A tryptophan on a helix of the target, with a phenylalanine, a tyrosine and several alanines nearby, marked the site for this minibinder. The target was N-succinyldiaminopimelate aminotransferase from Actinomycetota, possibly a single domain of it. All structures and binding outcomes here were computational predictions, not measurements.

Target sequence: MGDDQHVVEQRARYQARRKVLREALLGAGFRIDHSEAGLYLWATRDEDAWDTAAWLASLGILAAPGTFYGPTGNRHVRMALTATDERIAAAASRLAG

Starting binder sequence: QSIEELENLRKELMELLGDKAIILPPEEPKEEDSEEEKRRKRRERRIVKVTIKIMKLMKAEDEKLIDELRNAVNELKSLVQ

The two are predicted to dock like this:
């Protein structure tokens, strides 16, 4: 297998985005299940998933209610990390107030 | 019947939202903006409002509101194309 420089750089970009958004969510009162290597965050504020999703939408952050992903997600939202760095930073700023 | 339609609308919403978590909030249209920019800002603000409405209607799961939910989901589909 050759040099995977591009894979390492892409992973670093997602890890940086994850950190920025994770810190903002924690500051807004969320708990986050696992610091995963995946392309999303699985987050809860111990409220109904639809209420959390509506609140996030009022900040311009469209997240999927966890109810789409099984019964354990009724109080979670799924937040993808596939937005630009600029959009991730903006979301973090709005979550911080 | 109403249960089946609610399930279909849930699936449609999952397809619209499943891969995207972040959209910048729409800015207010400004007088100096081009007409194209004003249309874009109005569209983005509408996306936010319709999404909030959908989330509240989905939580309610009220059969009497199924037509309103259908209309909102269809509007969101139109706005994000």
């Amino acid at each position: 297998m050759g040099d995977d420089q591009h894979v390492v750089e892409q992973r670093a970009r997602y890890q940086a985005r994850r950190k920025v958004l994770r810190e903002a969510l924690l500051g807004a009162g969320f708990r986050i299940d696992h610091s995963e290597a995946g392309l999303y965050l699985w987050a809860t504020r111990d409220e109904d998933a639809w209420d959390t999703a509506a609140w996030l939408a009022s900040l311009g952050i469209l997240a999927a209610p966890g109810t789409f992903y099984g019964p354990t997600g009724n109080r979670h939202v799924r937040m993808a990390l596939t937005a630009t760095d600029e959009r991730i930073a903006a979301a973090a700023s709005r979550l911080a107030g | 019947q109403s249960i089946e339609e609610l399930e279909n609308l849930r699936k449609e919403l999952m397809e619209l939202l499943g891969d995207k978590a972040i959209i910048l909030p729409p800015e207010e249209p400004k007088e100096e903006d081009s007409e194209e920019e004003k249309r874009r800002k109005r569209r983005e603000r509408r996306i936010v409002k319709v999404t909030i409405k959908i989330m509240k209607l989905m939580k309610a799961e009220d059969e009497k509101l199924i037509d309103e939910l259908r209309n909102a989901v269809n509007e969101l589909k139109s706005l994000v194309q």

The 81-residue binder met the target with its first two helices and the loop between them. Each mutant was made from, and compared with, the best design so far, called the working design.

The first mutant, I52V+M55K, altered the binder's second helix, where I52 touched target A57 and S58, and M55 lay against target W50, A53, A54 and P65. It was strongly disfavored by the calculation. No reliable bound arrangement emerged. A charge among those nonpolar side chains was a plausible cause, though the two substitutions were not separated.

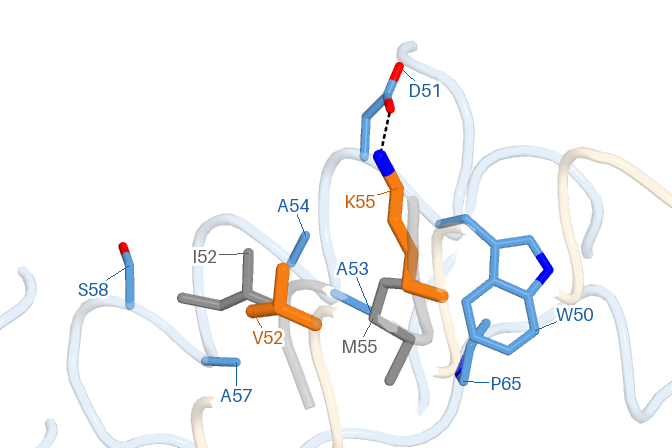
I52V+M55K near target W50, A53, A54, A57, S58 and P65, with old side chains gray, new ones orange and target residues blue. Each close-up shows one of several predicted models, with close polar atoms joined by dashes; only those that persist from model to model count as bonds in the text.

L24K+M58W replaced a loop leucine that grazed target G60, R87 and R94, and a second-helix methionine resting on target W50. Predicted affinity decreased sharply. K24 formed a salt bridge with target E86 and W58 reached target F68 as well as W50, but binder L13 lost W50, among other rearrangements. The bulkier ring may have crowded its neighbors, although either substitution could have been responsible.

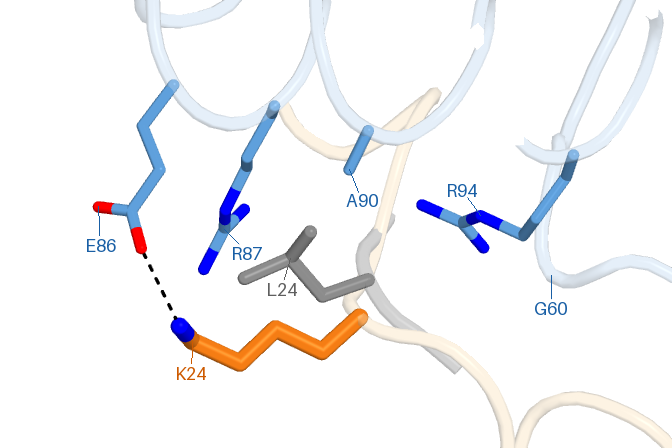
L24K beside target G60, E86, R87, A90 and R94.

I23T changed a loop residue that only brushed target G60, I61 and R94. Predicted binding was reduced. Threonine made similarly faint contacts, while binder L17 moved from target L62 to A64 and binder A21 left target A80. The smaller, more polar side chain may have seated the loop less well.

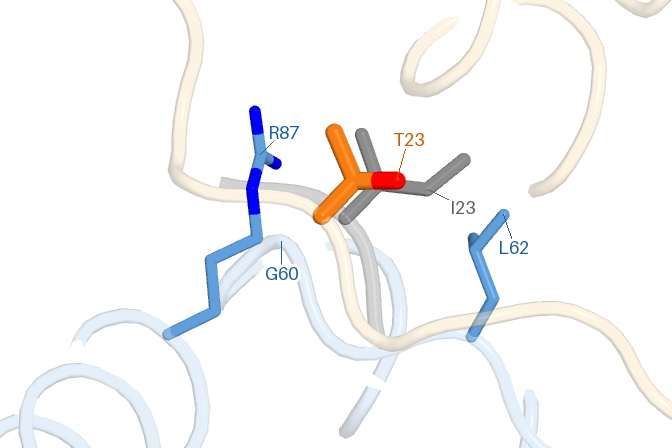
I23T with target G60, L62 and R87.

In the first helix, R10E reversed the charge of a residue lying against target F68. Predicted binding was essentially unchanged. Glutamate kept the contact, suggesting that the ring met the side chain's carbon stem and was indifferent to the charge at its tip.

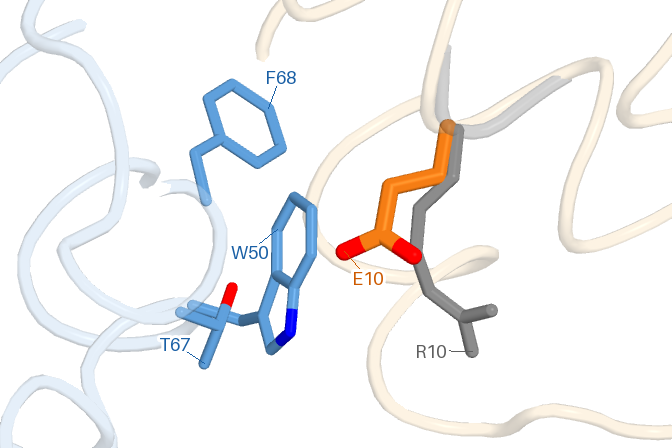
R10E near target W50, T67 and F68.

L17K put lysine in place of a first-helix leucine that contacted target L62. The substitution was predicted to weaken binding greatly. The complex could not be modelled with confidence, perhaps because a charged group was costly to bury against leucine.

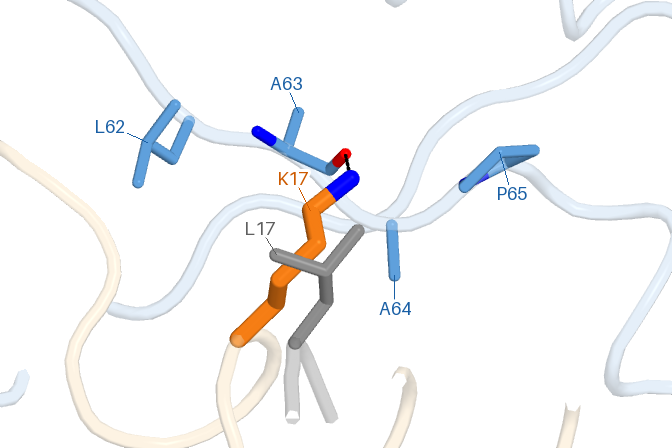
L17K facing target L62, A63, A64 and P65.

M58L+K59V changed adjacent residues of the second helix. Both had touched target W50, and K59 also met target D48 and formed a salt bridge with target D51. The calculation heavily disfavored the pair. It gave no dependable pose. Valine could not supply the salt bridge, and both replacements had less reach, but their effects could not be told apart.

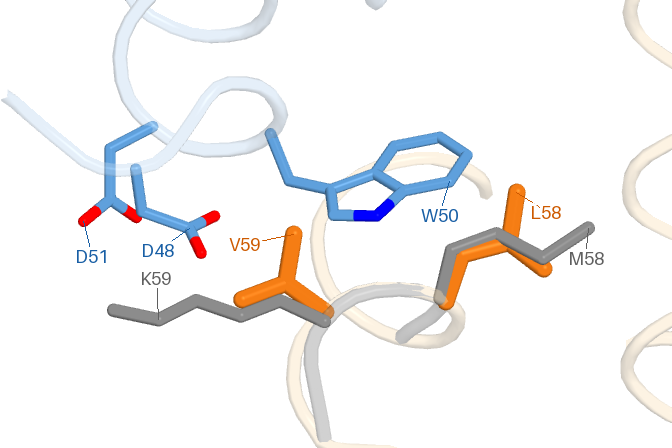
M58L+K59V laid onto the earlier design's pose, with target D48, W50 and D51.

M55P changed only the methionine set among target W50, A53, A54 and P65. Predicted affinity fell steeply. No convincing complex was found. Proline lacks the backbone NH that a helix needs, so it probably distorted the helix as well as removing a long nonpolar side chain.

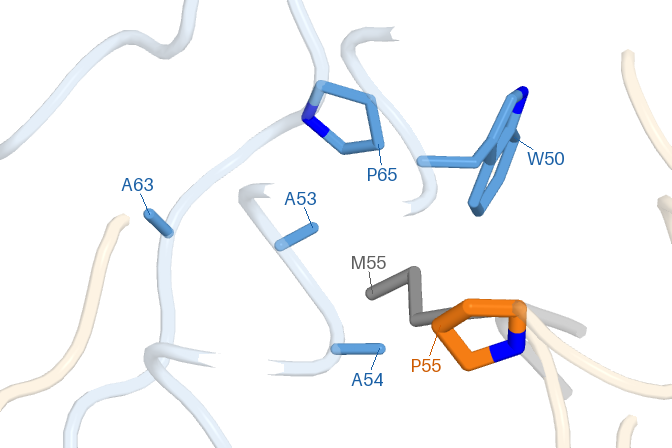
M55P with target W50, A53, A54, A63 and P65.

A21G removed a methyl group from the binder's loop, where it had touched A80 on a target strand. Predicted binding was improved, and this mutant became the working design. G21 made a backbone hydrogen bond to target T82. Glycine's small size and conformational freedom probably let the loop settle closer to the target.

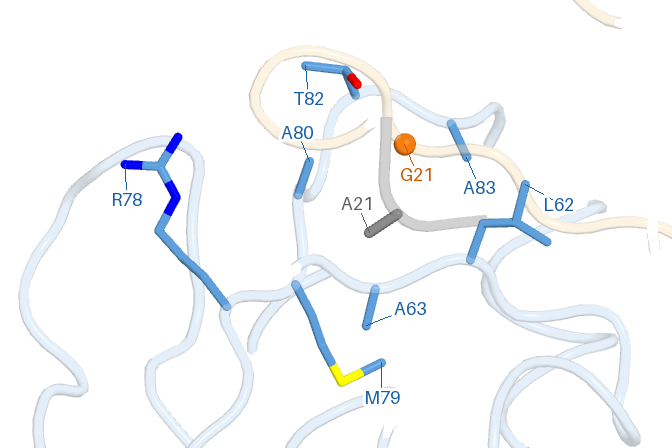
A21G near target L62, R78, A80, T82 and A83.

M55F offered an aromatic ring in place of the methionine beside target W50, A53, A54 and P65. It was predicted to weaken binding. Phenylalanine kept all those partners, but binder T51 lost target A57. The rigid ring probably fitted less snugly than flexible methionine and nudged the helix.

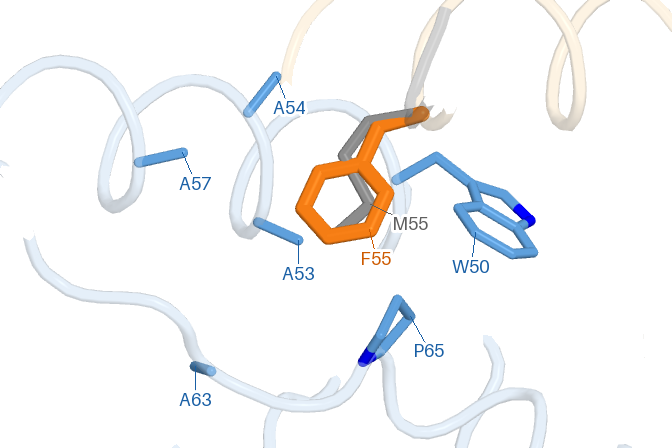
M55F among target W50, A53, A54, A57, A63 and P65.

L6F enlarged a first-helix residue that had no consistent contact with the target. Predicted affinity stayed about the same. Phenylalanine found no steady partner either, so the position appeared to lie outside the interface.

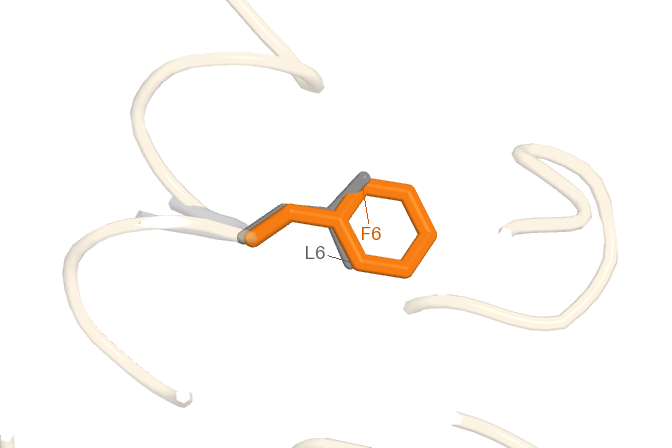
L6F, with no target residue close enough to be drawn.

L17A shortened the first-helix leucine, which in the working design touched both L62 and A64 of the target. A large loss of affinity was predicted. Alanine still reached both, but the backbone hydrogen bonds from binder G18, G21 and I23 to target R78, T82 and R87, respectively, disappeared. New contacts farther along the loop did not compensate. Leucine's bulk seemed to hold the adjoining backbone in position.

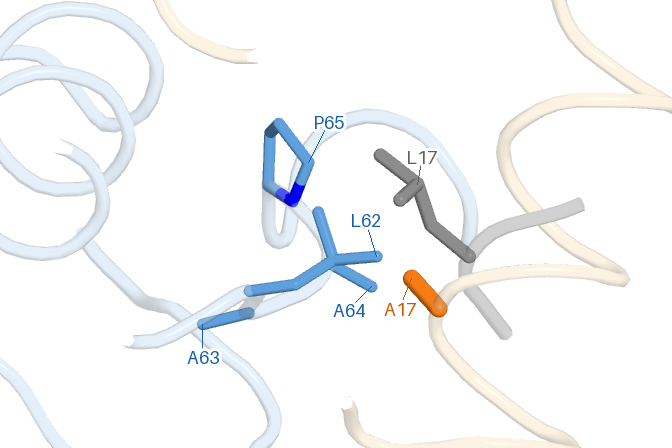
L17A with target L62, A63, A64 and P65.

M55V placed a short, branched residue where methionine had spanned target W50, A53, A54 and P65. Predicted binding was greatly reduced. Valine retained only W50 and A54, and the binder also lost contacts elsewhere, including the G21 bond to target T82. Valine probably underfilled the site, and it also suits helices less well than methionine.

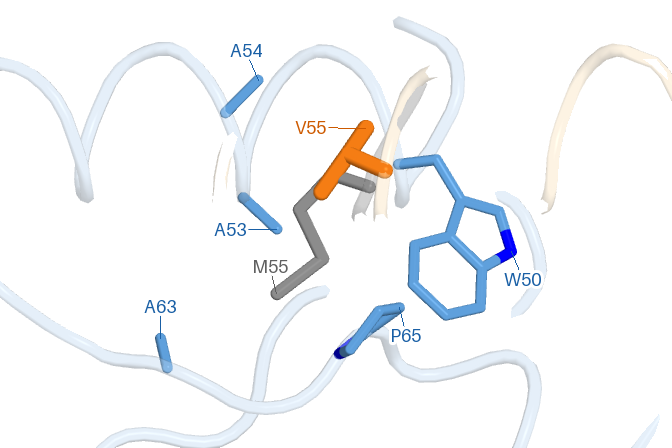
M55V beside target W50, A53, A54, A63 and P65.

L13N substituted asparagine for the first-helix leucine that touched both target W50 and F68. The calculation went strongly against it. The binder had no well-defined placement, consistent with a short polar amide being a poor partner for aromatic rings.

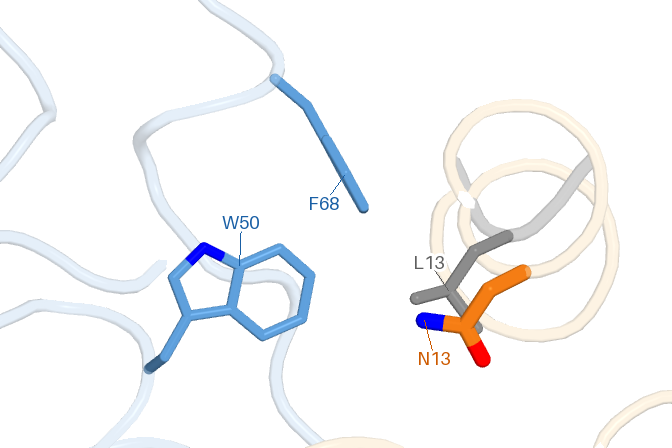
L13N with target W50 and F68.

R10V+G21E changed the first-helix arginine lying on target F68 and the loop glycine bonded to target T82. Predicted affinity decreased markedly. V10 kept F68 and E21 formed a salt bridge with target R87, but the pose shifted: binder L13 lost both target W50 and F68, and binder M14 lost F68. Given the earlier preference for glycine over alanine, glutamate was the likelier cause, though it was not tested alone.

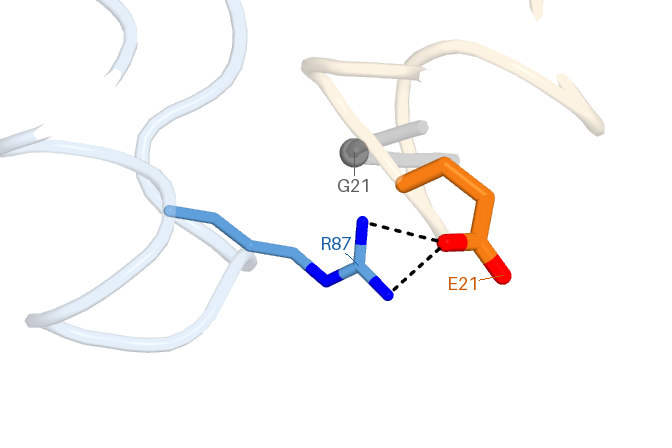
G21E and target R87, with the old binder laid onto the new pose.

G18A added a methyl group at the end of the first helix, where the backbone hydrogen-bonded to target R78. There was no appreciable change in predicted binding. Alanine only skimmed target Y40, A64, Y69 and R78. The hydrogen bond was gone, as were the binder's R10 contact with target F68 and its E44 salt bridge with target R87, so these appeared individually dispensable.

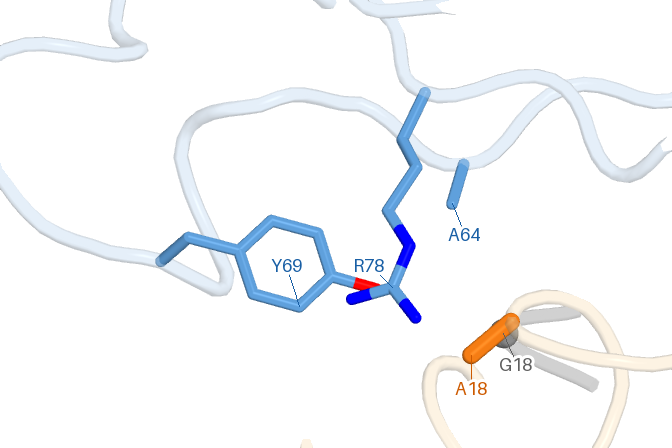
G18A near target A64, Y69 and R78.

L17Q exchanged the leucine against target L62 and A64 for a polar residue of similar size. This was predicted to weaken binding severely. Glutamine kept A64 but lost L62, and the backbone bonds from binder G18 and G21 to target R78 and T82 went too. Taken with lysine and alanine, it suggested that the position needed both bulk and nonpolar character.

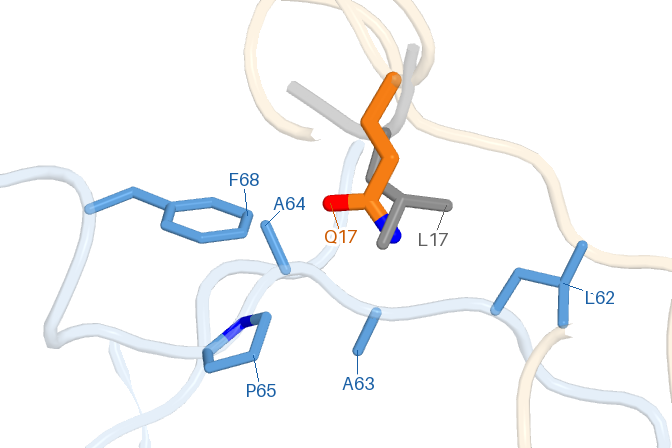
L17Q with target L62, A63, A64, P65 and F68.

M14K+P26G replaced a first-helix methionine on target F68 and a loop proline against target R94. Predicted affinity increased, and the pair was carried into the working design. K14 touched target F68 and Y69, while G26 barely reached R94. The backbones of binder D19 and P25 gained hydrogen bonds to target T82 and R94, respectively. The G21 bond to T82 was lost, and binder R40 and E44 no longer approached target R87, removing both a like-charge encounter and a salt bridge. Lysine may have suited the aromatic rings, and glycine may have freed the loop, but neither could be credited alone.

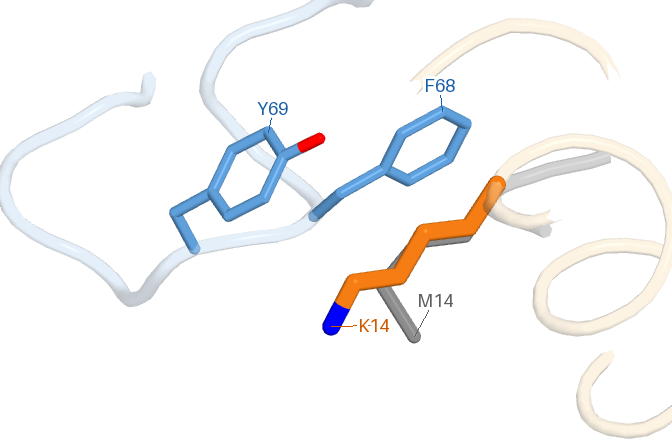
M14K beside target F68 and Y69.

The best design overall was M14K+A21G+P26G. Its interface was modelled with confidence, and its predicted binding was far better than that of the starting binder.

Final binder sequence: QSIEELENLRKELKELLGDKGIILPGEEPKEEDSEEEKRRKRRERRIVKVTIKIMKLMKAEDEKLIDELRNAVNELKSLVQ

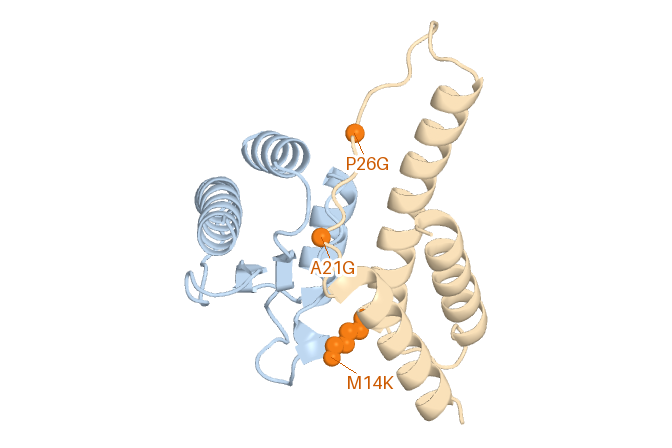
The whole final complex, with the target pale blue, the binder pale orange and side chains that differ from the start as orange spheres.

The predictions favored a nonpolar core: binder L13 against target W50 and F68, L17 against target L62 and A64, and M55 against target W50, A53, A54 and P65. Leucine outperformed every replacement tried at 13 and 17, and methionine outperformed phenylalanine, valine and proline at 55. Binder T51, I52, M58 and K59 bordered this core, with K59 pairing with target D51, although their individual contributions were not isolated.

They also favored a loop lying close to the target, with glycine at binder position 21 and isoleucine at 23. In the final model, I23 rested against target A83, R87, I88 and A91, and binder D19 formed a salt bridge with target R78. The loop's backbone hydrogen-bonded to target G60, L62, T82, R87 and R94. Binder K14 and G26 were supported only as a pair, while positions 6, 10 and 18 each tolerated a substitution. The calculations argued against polar, shortened or rigid replacements in the core, and against accepting a new salt bridge at the expense of L13's contact with target W50.